# Tuning a nanobody against a Methanocorpusculum adenylyltransferase

The target is a protein adenylyltransferase from Methanocorpusculum sp., possibly a single domain of it. Its binding site spans strands, helices and loops, with acidic side chains bordering nonpolar and aromatic ones.

Target sequence: MRDHVLSLLAEHIQEIRTRFGIDTLQLFGSVSRGEDTPLSDIDLLYTFQPGALSLEHVAGLEDYLEDLFERRVDLVSRKWINPYFRDTVLREAISV

The starting binder is a 112-residue nanobody (VHH): EVQLVESGGGLVQAGGSLRLSCVASGIIRNVNFMAWYRQPPGNERDWVATIFKERIGYADSVKGRFTVSRDNAKNTLYLQMNSLEPEDTATYYCWDFRYEIWGQGTLVTVSS

The two are predicted to dock like this:
């Protein structure tokens, strides 16, 4: 699943940046670790271009990606990962 | 419409307990990526506890006294606070990492 997800994200990343104002996108969680099941959600860390953060952009990107992957996607802010989890999450994160 | 509503704050004696609730609604469909923060009077917001999917973490100052939990059927995040100290006096906020949304806060006052 990991390589397929990364390949599709790479194919669409320019549209994602332009349409939703995304700066960076990283895969984390069970899919990034190769521990996913057929029912696993896709977990992504996002940052926005300056001034681009909005509920409309987050919700719109969530819908876009769920349609693309035909499964649940969790979009989580990279900016606000608290220090307790930051090292663990970033260690497994894979940049698109 | 308000997306996160904290409740359960109040005045309590040192050594006492309180249970805070944070009810999520609207775009927030589960409480799997949430945190509790607190802002003592005249100070910045400090991290208290986090649920990050299957991971749970606590600030050192509250470990063993505070327990974060969730009930996704009620779309609610909880903070059980035991052995409260005057230093725990603060406005407590819940926070969603996915949408970067704060609640309005609930005040906890711990008297000596």
């Amino acid at each position: 699943m990991r390589d397929h997800v990364l390949s599709l994200l790479a194919e669409h990343i320019q549209e994602i940046r332009t349409r939703f104002g995304i700066d960076t996108l990283q895969l984390f969680g069970s899919v990034s670790r190769g521990e996913d099941t057929p029912l696993s959600d896709i977990d992504l860390l996002y940052t926005f271009q300056p001034g681009a953060l909005s509920l409309e952009h987050v919700a719109g990107l969530e819908d876009y990606l769920e349609d693309l992957f035909e499964r649940r996607v969790d979009l989580v802010s990279r900016k606000w990962i608290n220090p307790y989890f930051r090292d663990t999450v970033l260690r497994e994160a894979i940049s698109v | 419409e308000v997306q996160l509503v904290e409740s359960g704050g109040g005045l309590v004696q040192a050594g006492g307990s309180l249970r805070l609730s944070c009810v999520a609604s609207g775009i927030i469909r589960n409480v799997n990526f949430m945190a509790w923060y607190r802002q003592p009077p005249g100070n910045e917001r400090d991290w208290v506890a986090t649920i990050f999917k299957e991971r749970i973490g606590y600030a050192d100052s509250v470990k063993g006294r505070f327990t974060v939990s969730r009930d996704n059927a009620k779309n609610t995040l909880y903070l059980q606070m035991n052995s409260l100290e005057p230093e725990d006096t603060a406005t407590y906020y819940c926070w969603d990492f996915r949408y970067e949304i704060w609640g309005q806060g609930t005040l906890v006052t711990v008297s000596s």

Numbering is sequential along each chain and follows no antibody scheme. All structures and effects on binding here are computed, not measured. Each mutant is built from and compared with the reference, meaning the best design so far.

## 1. F52N + R55L

The F52N + R55L mutant's predicted affinity sinks below the reference, so the starting design stays. In CDR2, Phe52 lies against target Phe28, Val76, Phe85 and Val89, while Arg55 touches Phe85 and Thr88 and forms a salt bridge with Glu92. Each replacement keeps only Phe85. Lost nonpolar burial and lost charge pairing could both contribute, and new salt bridges nearby evidently fail to compensate.

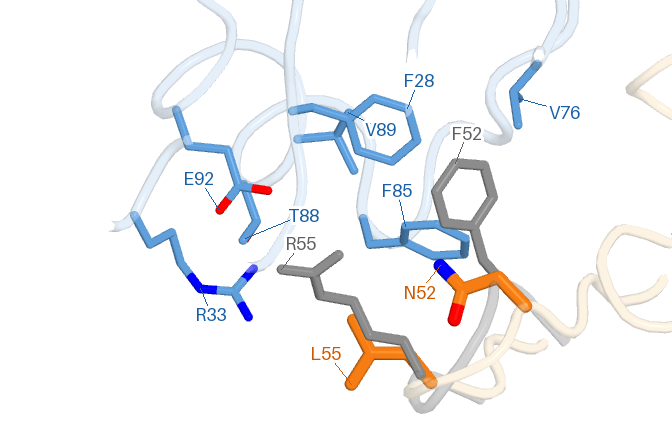
F52N + R55L near target Phe28, Phe85, Val89 and Glu92, with old side chains gray, new ones orange and target residues blue. Throughout, dashed lines are the polar contacts of just the one model drawn; only those that persist from model to model count as bonds in the text.

## 2. F97L + I101A

Once F97L + I101A is made, the modelled interaction is strengthened, and this mutant becomes the reference. CDR3 position 97 keeps its backbone hydrogen bond to target Ser77, while its packing moves from Trp80 to Val76. Ile101 only grazes target Leu55, and alanine makes no lasting contact. These changes do not clearly explain the gain, and neither mutation can be credited alone.

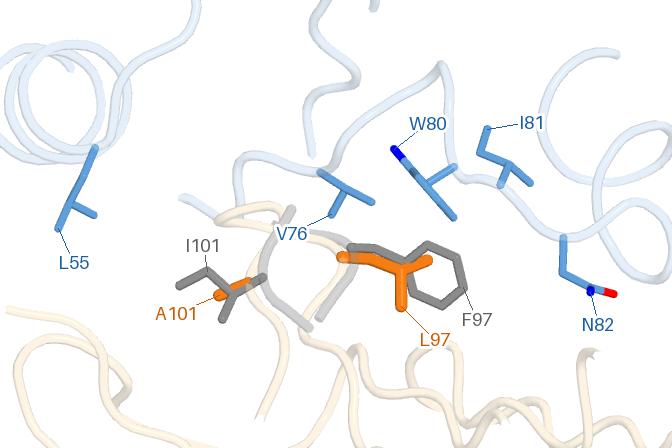
F97L + I101A near target Leu55, Val76 and Trp80.

## 3. K53N

K53N, placed in the reference, leaves predicted binding about where it was and is not kept. In CDR2, Lys53 forms a salt bridge with target Asp43, which asparagine hardly reaches. The charge pair seems dispensable, perhaps because water competes well for both partners.

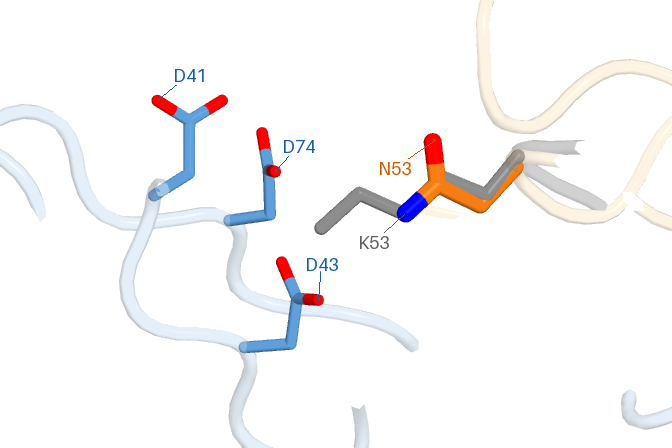
K53N near target Asp41, Asp43 and Asp74.

## 4. F33N

With F33N in place, the binder is expected to bind worse, so the reference stands. The CDR1 phenylalanine rests on target Asp74 and Val76. Asparagine hydrogen-bonds to Asp74 but gives up that packing, and binder Phe52 loses touch with target Val89. A small polar group appears to be a poor substitute for a ring covering this strand.

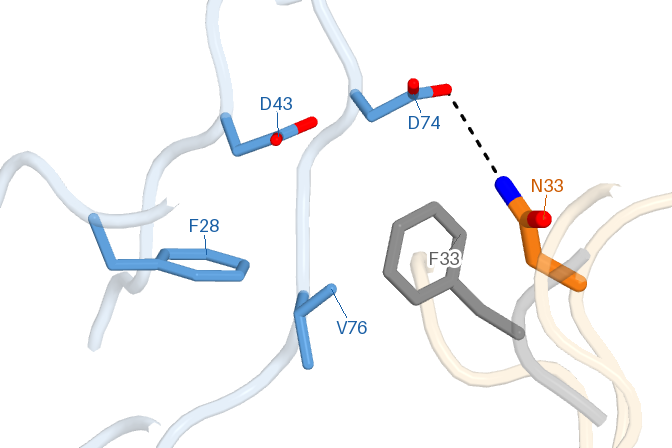
F33N near target Phe28, Asp43, Asp74 and Val76.

## 5. R29K + Y99L

For this binder, R29K + Y99L is predicted to hinder binding severely and is dropped. In CDR1, Arg29 pairs with target Glu62 and Glu66, whereas lysine keeps only Glu66. In CDR3, leucine retains Tyr99's packing on target Leu55 and Val58 but has no hydroxyl to bond with Glu62. Neither position now holds that glutamate, and binder Glu100 also loses target Tyr46 and Leu53.

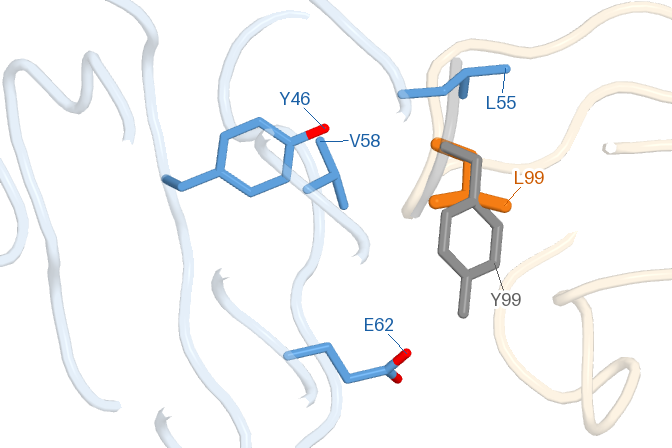
Y99L near target Tyr46, Leu55, Val58 and Glu62.

## 6. T50K + W95F

The T50K + W95F mutant's computed affinity falls far below the reference, which is retained. In the reference, CDR2 Thr50 touches target Phe85 and CDR3 Trp95 touches target Trp80. The mutant cannot be placed on the target reliably, so its contacts are unknown. A long, charged lysine may fit badly beside Phe85, or the smaller ring may support Trp80 poorly.

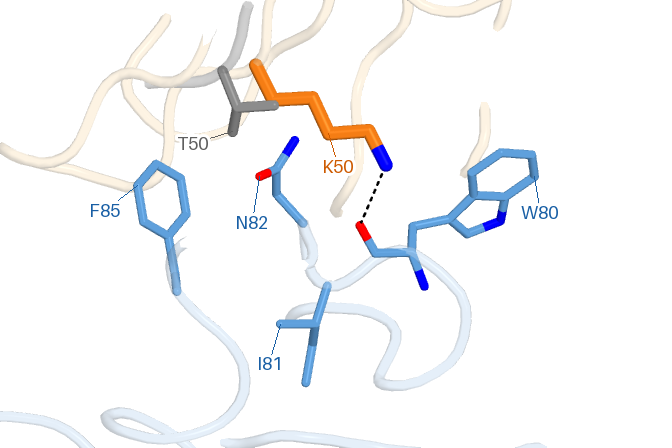
T50K near target Trp80, Ile81, Asn82 and Phe85.

## 7. R29K

Once R29K is made alone, the predicted interaction is roughly preserved, and the reference is unchanged. Lysine here makes no persistent contact, giving up the salt bridges to target Glu62 and Glu66 but also escaping the like charge of Arg72. This points to Y99L as the main liability in mutant 5, although the mutations there may compound each other.

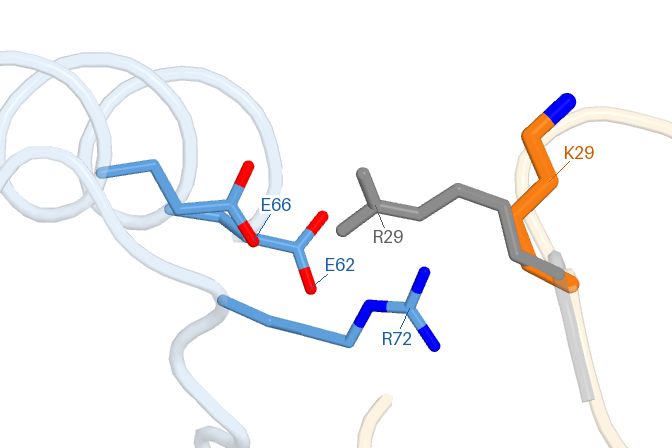
R29K near target Glu62, Glu66 and Arg72.

## 8. F33Y + T50S

F33Y + T50S shifts predicted binding favorably and becomes the new reference. Binder Tyr33 keeps the ring against target Asp74 and Val76, reaches Phe28 and adds a hydrogen bond to Asp43. Ser50 still touches target Phe85, and binder Leu97 gains packing on target Ser77, Trp80 and Ile81. Tyrosine plausibly suits a spot where nonpolar surface meets a carboxylate, but its share cannot be separated from serine's.

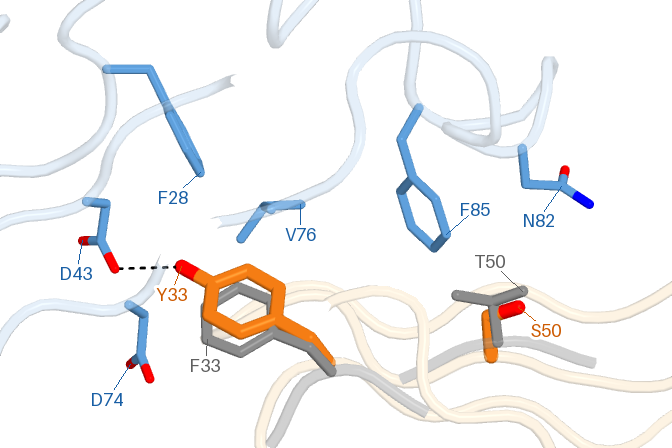
F33Y + T50S near target Phe28, Asp43, Asp74, Val76 and Phe85.

## 9. K53R + G57Y

With K53R + G57Y in CDR2, the binder is expected to bind much worse, and the reference stands. Arg53 extends lysine's pairing with target Asp43 to Asp41 and Asp74, and Tyr57 packs on target Phe85, which glycine only brushes. These look like gains, yet binder Arg55 loses Phe85 and binder Leu97 loses packing on target Ser77 and Ile81. The added bulk may unsettle the fit, though the contacts do not identify the cause.

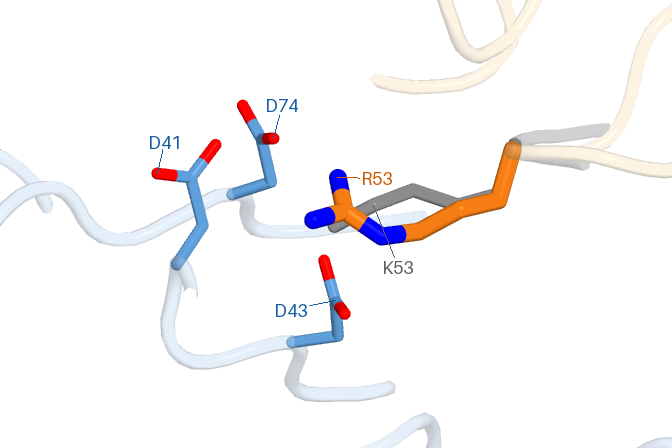
K53R near target Asp41, Asp43 and Asp74.

## 10. F52L

In the model, F52L greatly hinders binding and is discarded. Leucine in this CDR2 position keeps target Phe85 but loses Phe28, Val76 and Val89, just as asparagine does in mutant 1. Binder Tyr33 also parts from target Phe28. Because the mutation stands alone, it suggests that nonpolar character is not enough: the patch seems to need the breadth of an aromatic ring.

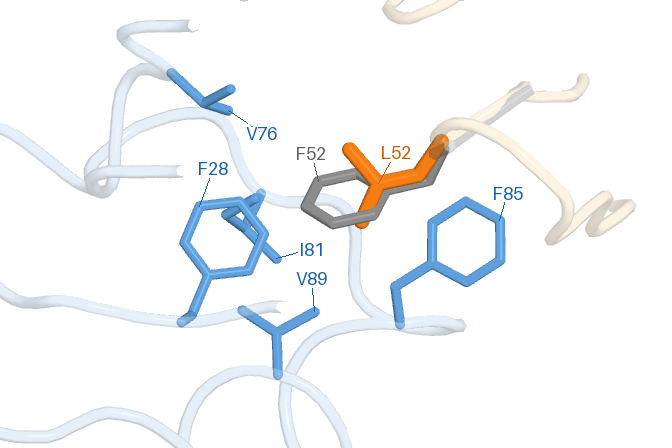
F52L near target Phe28, Val76, Phe85 and Val89.

## 11. R29N

The R29N mutant's predicted affinity stays about level with the reference, and arginine remains. In this reference, CDR1 Arg29 pairs with target Asp63 and Glu66 while pressing against the positively charged Arg72. Asparagine drops the salt bridges and only skims Arg72. As with lysine, attraction and repulsion disappear together and may roughly cancel.

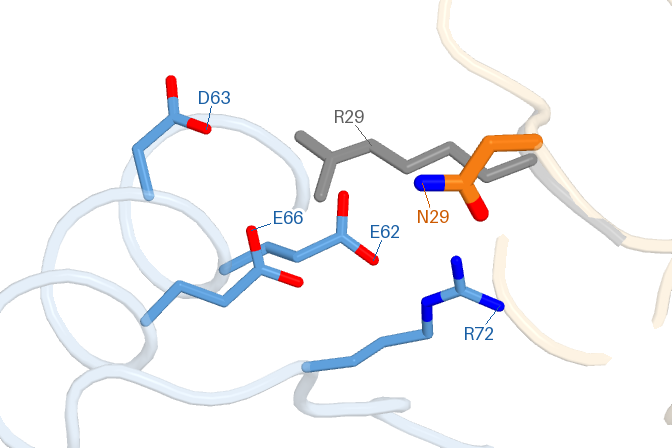
R29N near target Glu62, Asp63, Glu66 and Arg72.

## 12. F52L + G57N

Once F52L + G57N is made, the computed interaction is badly undermined, so neither CDR2 mutation is kept. Leu52 again touches only target Phe85. Asn57 improves on glycine's faint contact, packing on target Tyr84 and Phe85 and hydrogen-bonding to the Tyr84 backbone. F52L alone is enough for a large predicted loss, and these additions do not rescue it.

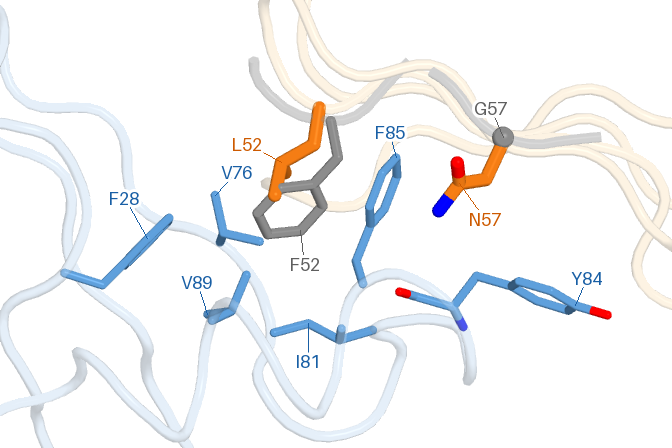
F52L + G57N near target Phe28, Val76, Tyr84, Phe85 and Val89.

## 13. L97F

L97F moves predicted binding in a favorable direction and gives the next reference. Restoring the original CDR3 phenylalanine keeps the backbone hydrogen bond to target Ser77 and the contact with Trp80, while other packing shifts from Val76, Ser77 and Ile81 to Asn82. Binder Tyr37, Trp47 and Ser50 all gain hydrogen bonds to Asn82, suggesting that the ring helps seat this target loop. The gain in mutant 2 may therefore come from I101A, or the preference at 97 may depend on Tyr33 and Ser50.

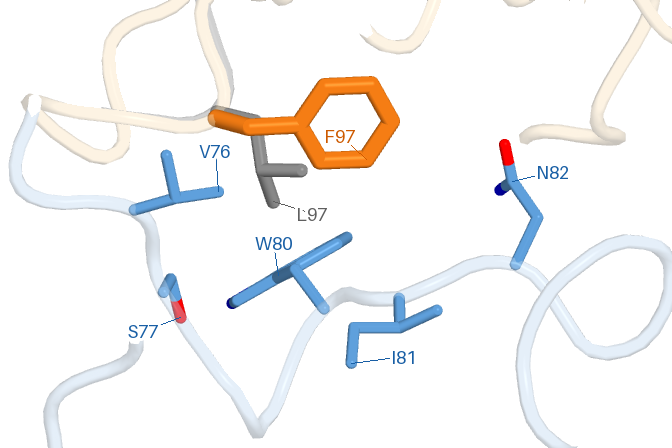
L97F near target Val76, Ser77, Trp80, Ile81 and Asn82.

## 14. I27W + E100F

Carrying I27W + E100F, the binder is expected to bind far worse, and the reference holds. In CDR1, Trp27 extends isoleucine's contact with target Leu55 to Glu56 and Ala59. In CDR3, Phe100 packs on target Leu53, Leu55 and Trp80 but cannot make glutamate's hydrogen bonds to Tyr46, Ser77 and Trp80. Leaving those donors without their partner is a likely cost, though the bulky tryptophan may also contribute.

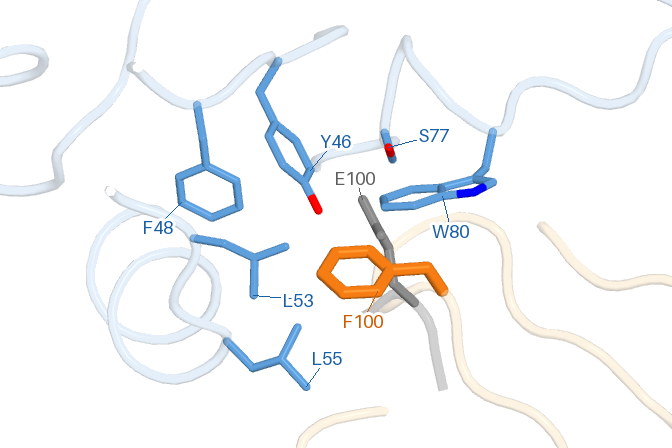
E100F near target Tyr46, Leu53, Leu55, Ser77 and Trp80.

## 15. W95H + E100R

For this binder, W95H + E100R is predicted to hinder binding sharply and is set aside. In CDR3, histidine loses Trp95's contact with target Trp80. Arg100 still touches Trp80 but loses the hydrogen bonds to it, Tyr46 and Ser77, as might be expected when a donor replaces an acceptor. Binder Tyr37 and Trp47 release target Asn82, as they also do in mutant 14. Either mutation could be responsible.

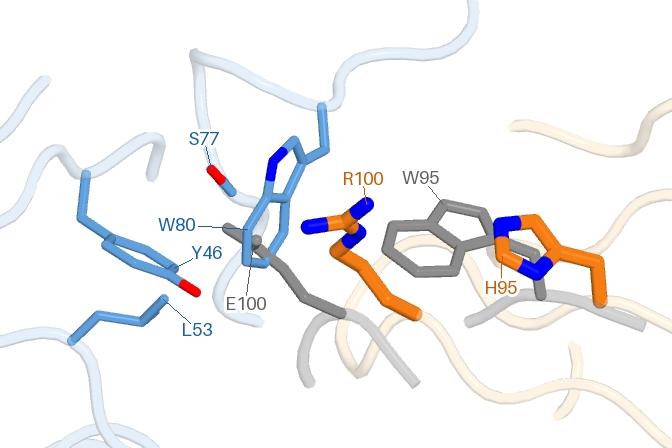
W95H + E100R near target Tyr46, Leu53, Ser77 and Trp80.

## 16. Y33N + R55S

The Y33N + R55S mutant's modelled affinity drops far below the reference, which stays in place. In CDR1, Asn33 only grazes target Asp74, abandoning Phe28, Val76 and the hydrogen bond to Asp43. In CDR2, Ser55 keeps target Phe85 but loses Val89, the hydrogen bond to Thr88 and the salt bridge with Glu92. Mutant 4 already argues against asparagine at 33, while the cost of losing Arg55 is not isolated.

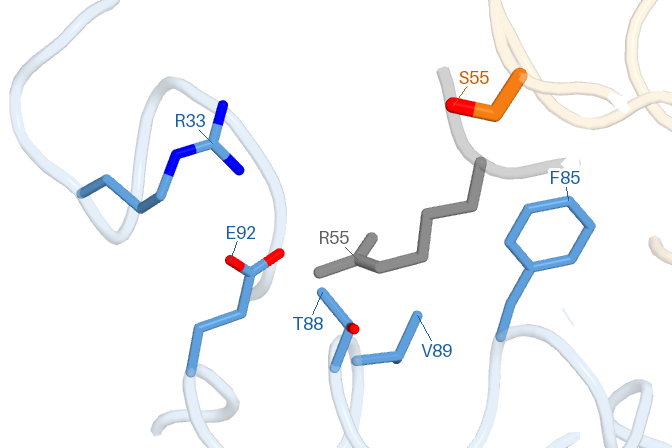
R55S near target Arg33, Phe85, Thr88, Val89 and Glu92.

## The best design and what the target wants

Mutant 13 is the best overall, differing from the start by F33Y + T50S + I101A. It is predicted to bind far better than the starting nanobody, with a confidently modelled interface.

Final sequence: EVQLVESGGGLVQAGGSLRLSCVASGIIRNVNYMAWYRQPPGNERDWVASIFKERIGYADSVKGRFTVSRDNAKNTLYLQMNSLEPEDTATYYCWDFRYEAWGQGTLVTVSS

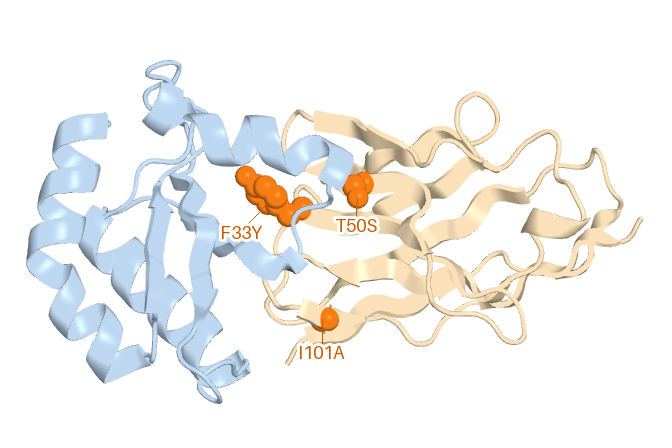
The whole final complex, with the target pale blue, the binder pale orange and side chains that differ from the start as orange spheres.

The predictions favor aromatic rings over the target's nonpolar patch around Phe28, Val76, Phe85 and Val89. Binder Phe52 has the clearest support, along with a ring at 33, where tyrosine can also bond to target Asp43. With Tyr33 and a small Ser50 in place, phenylalanine is preferred at 97, beside target Trp80 and Asn82.

They also favor keeping well-matched polar groups: binder Tyr99 for target Glu62, binder Glu100 for target Tyr46, Ser77 and Trp80, and binder Arg55 for target Thr88 and Glu92. Binder Trp95 is likewise worth retaining against target Trp80. The evidence for positions 55, 95 and 100 comes only from paired mutations. Binder position 29 tolerates lysine or asparagine, 53 tolerates asparagine, and 101 needs no large side chain.

The predictions argue against shrinking the rings at 33, 52 or 99, or replacing the acceptor at 100. Extra salt bridges or bulk should not be assumed to help, since mutants that gain them at the expense of established contacts are computed to bind worse.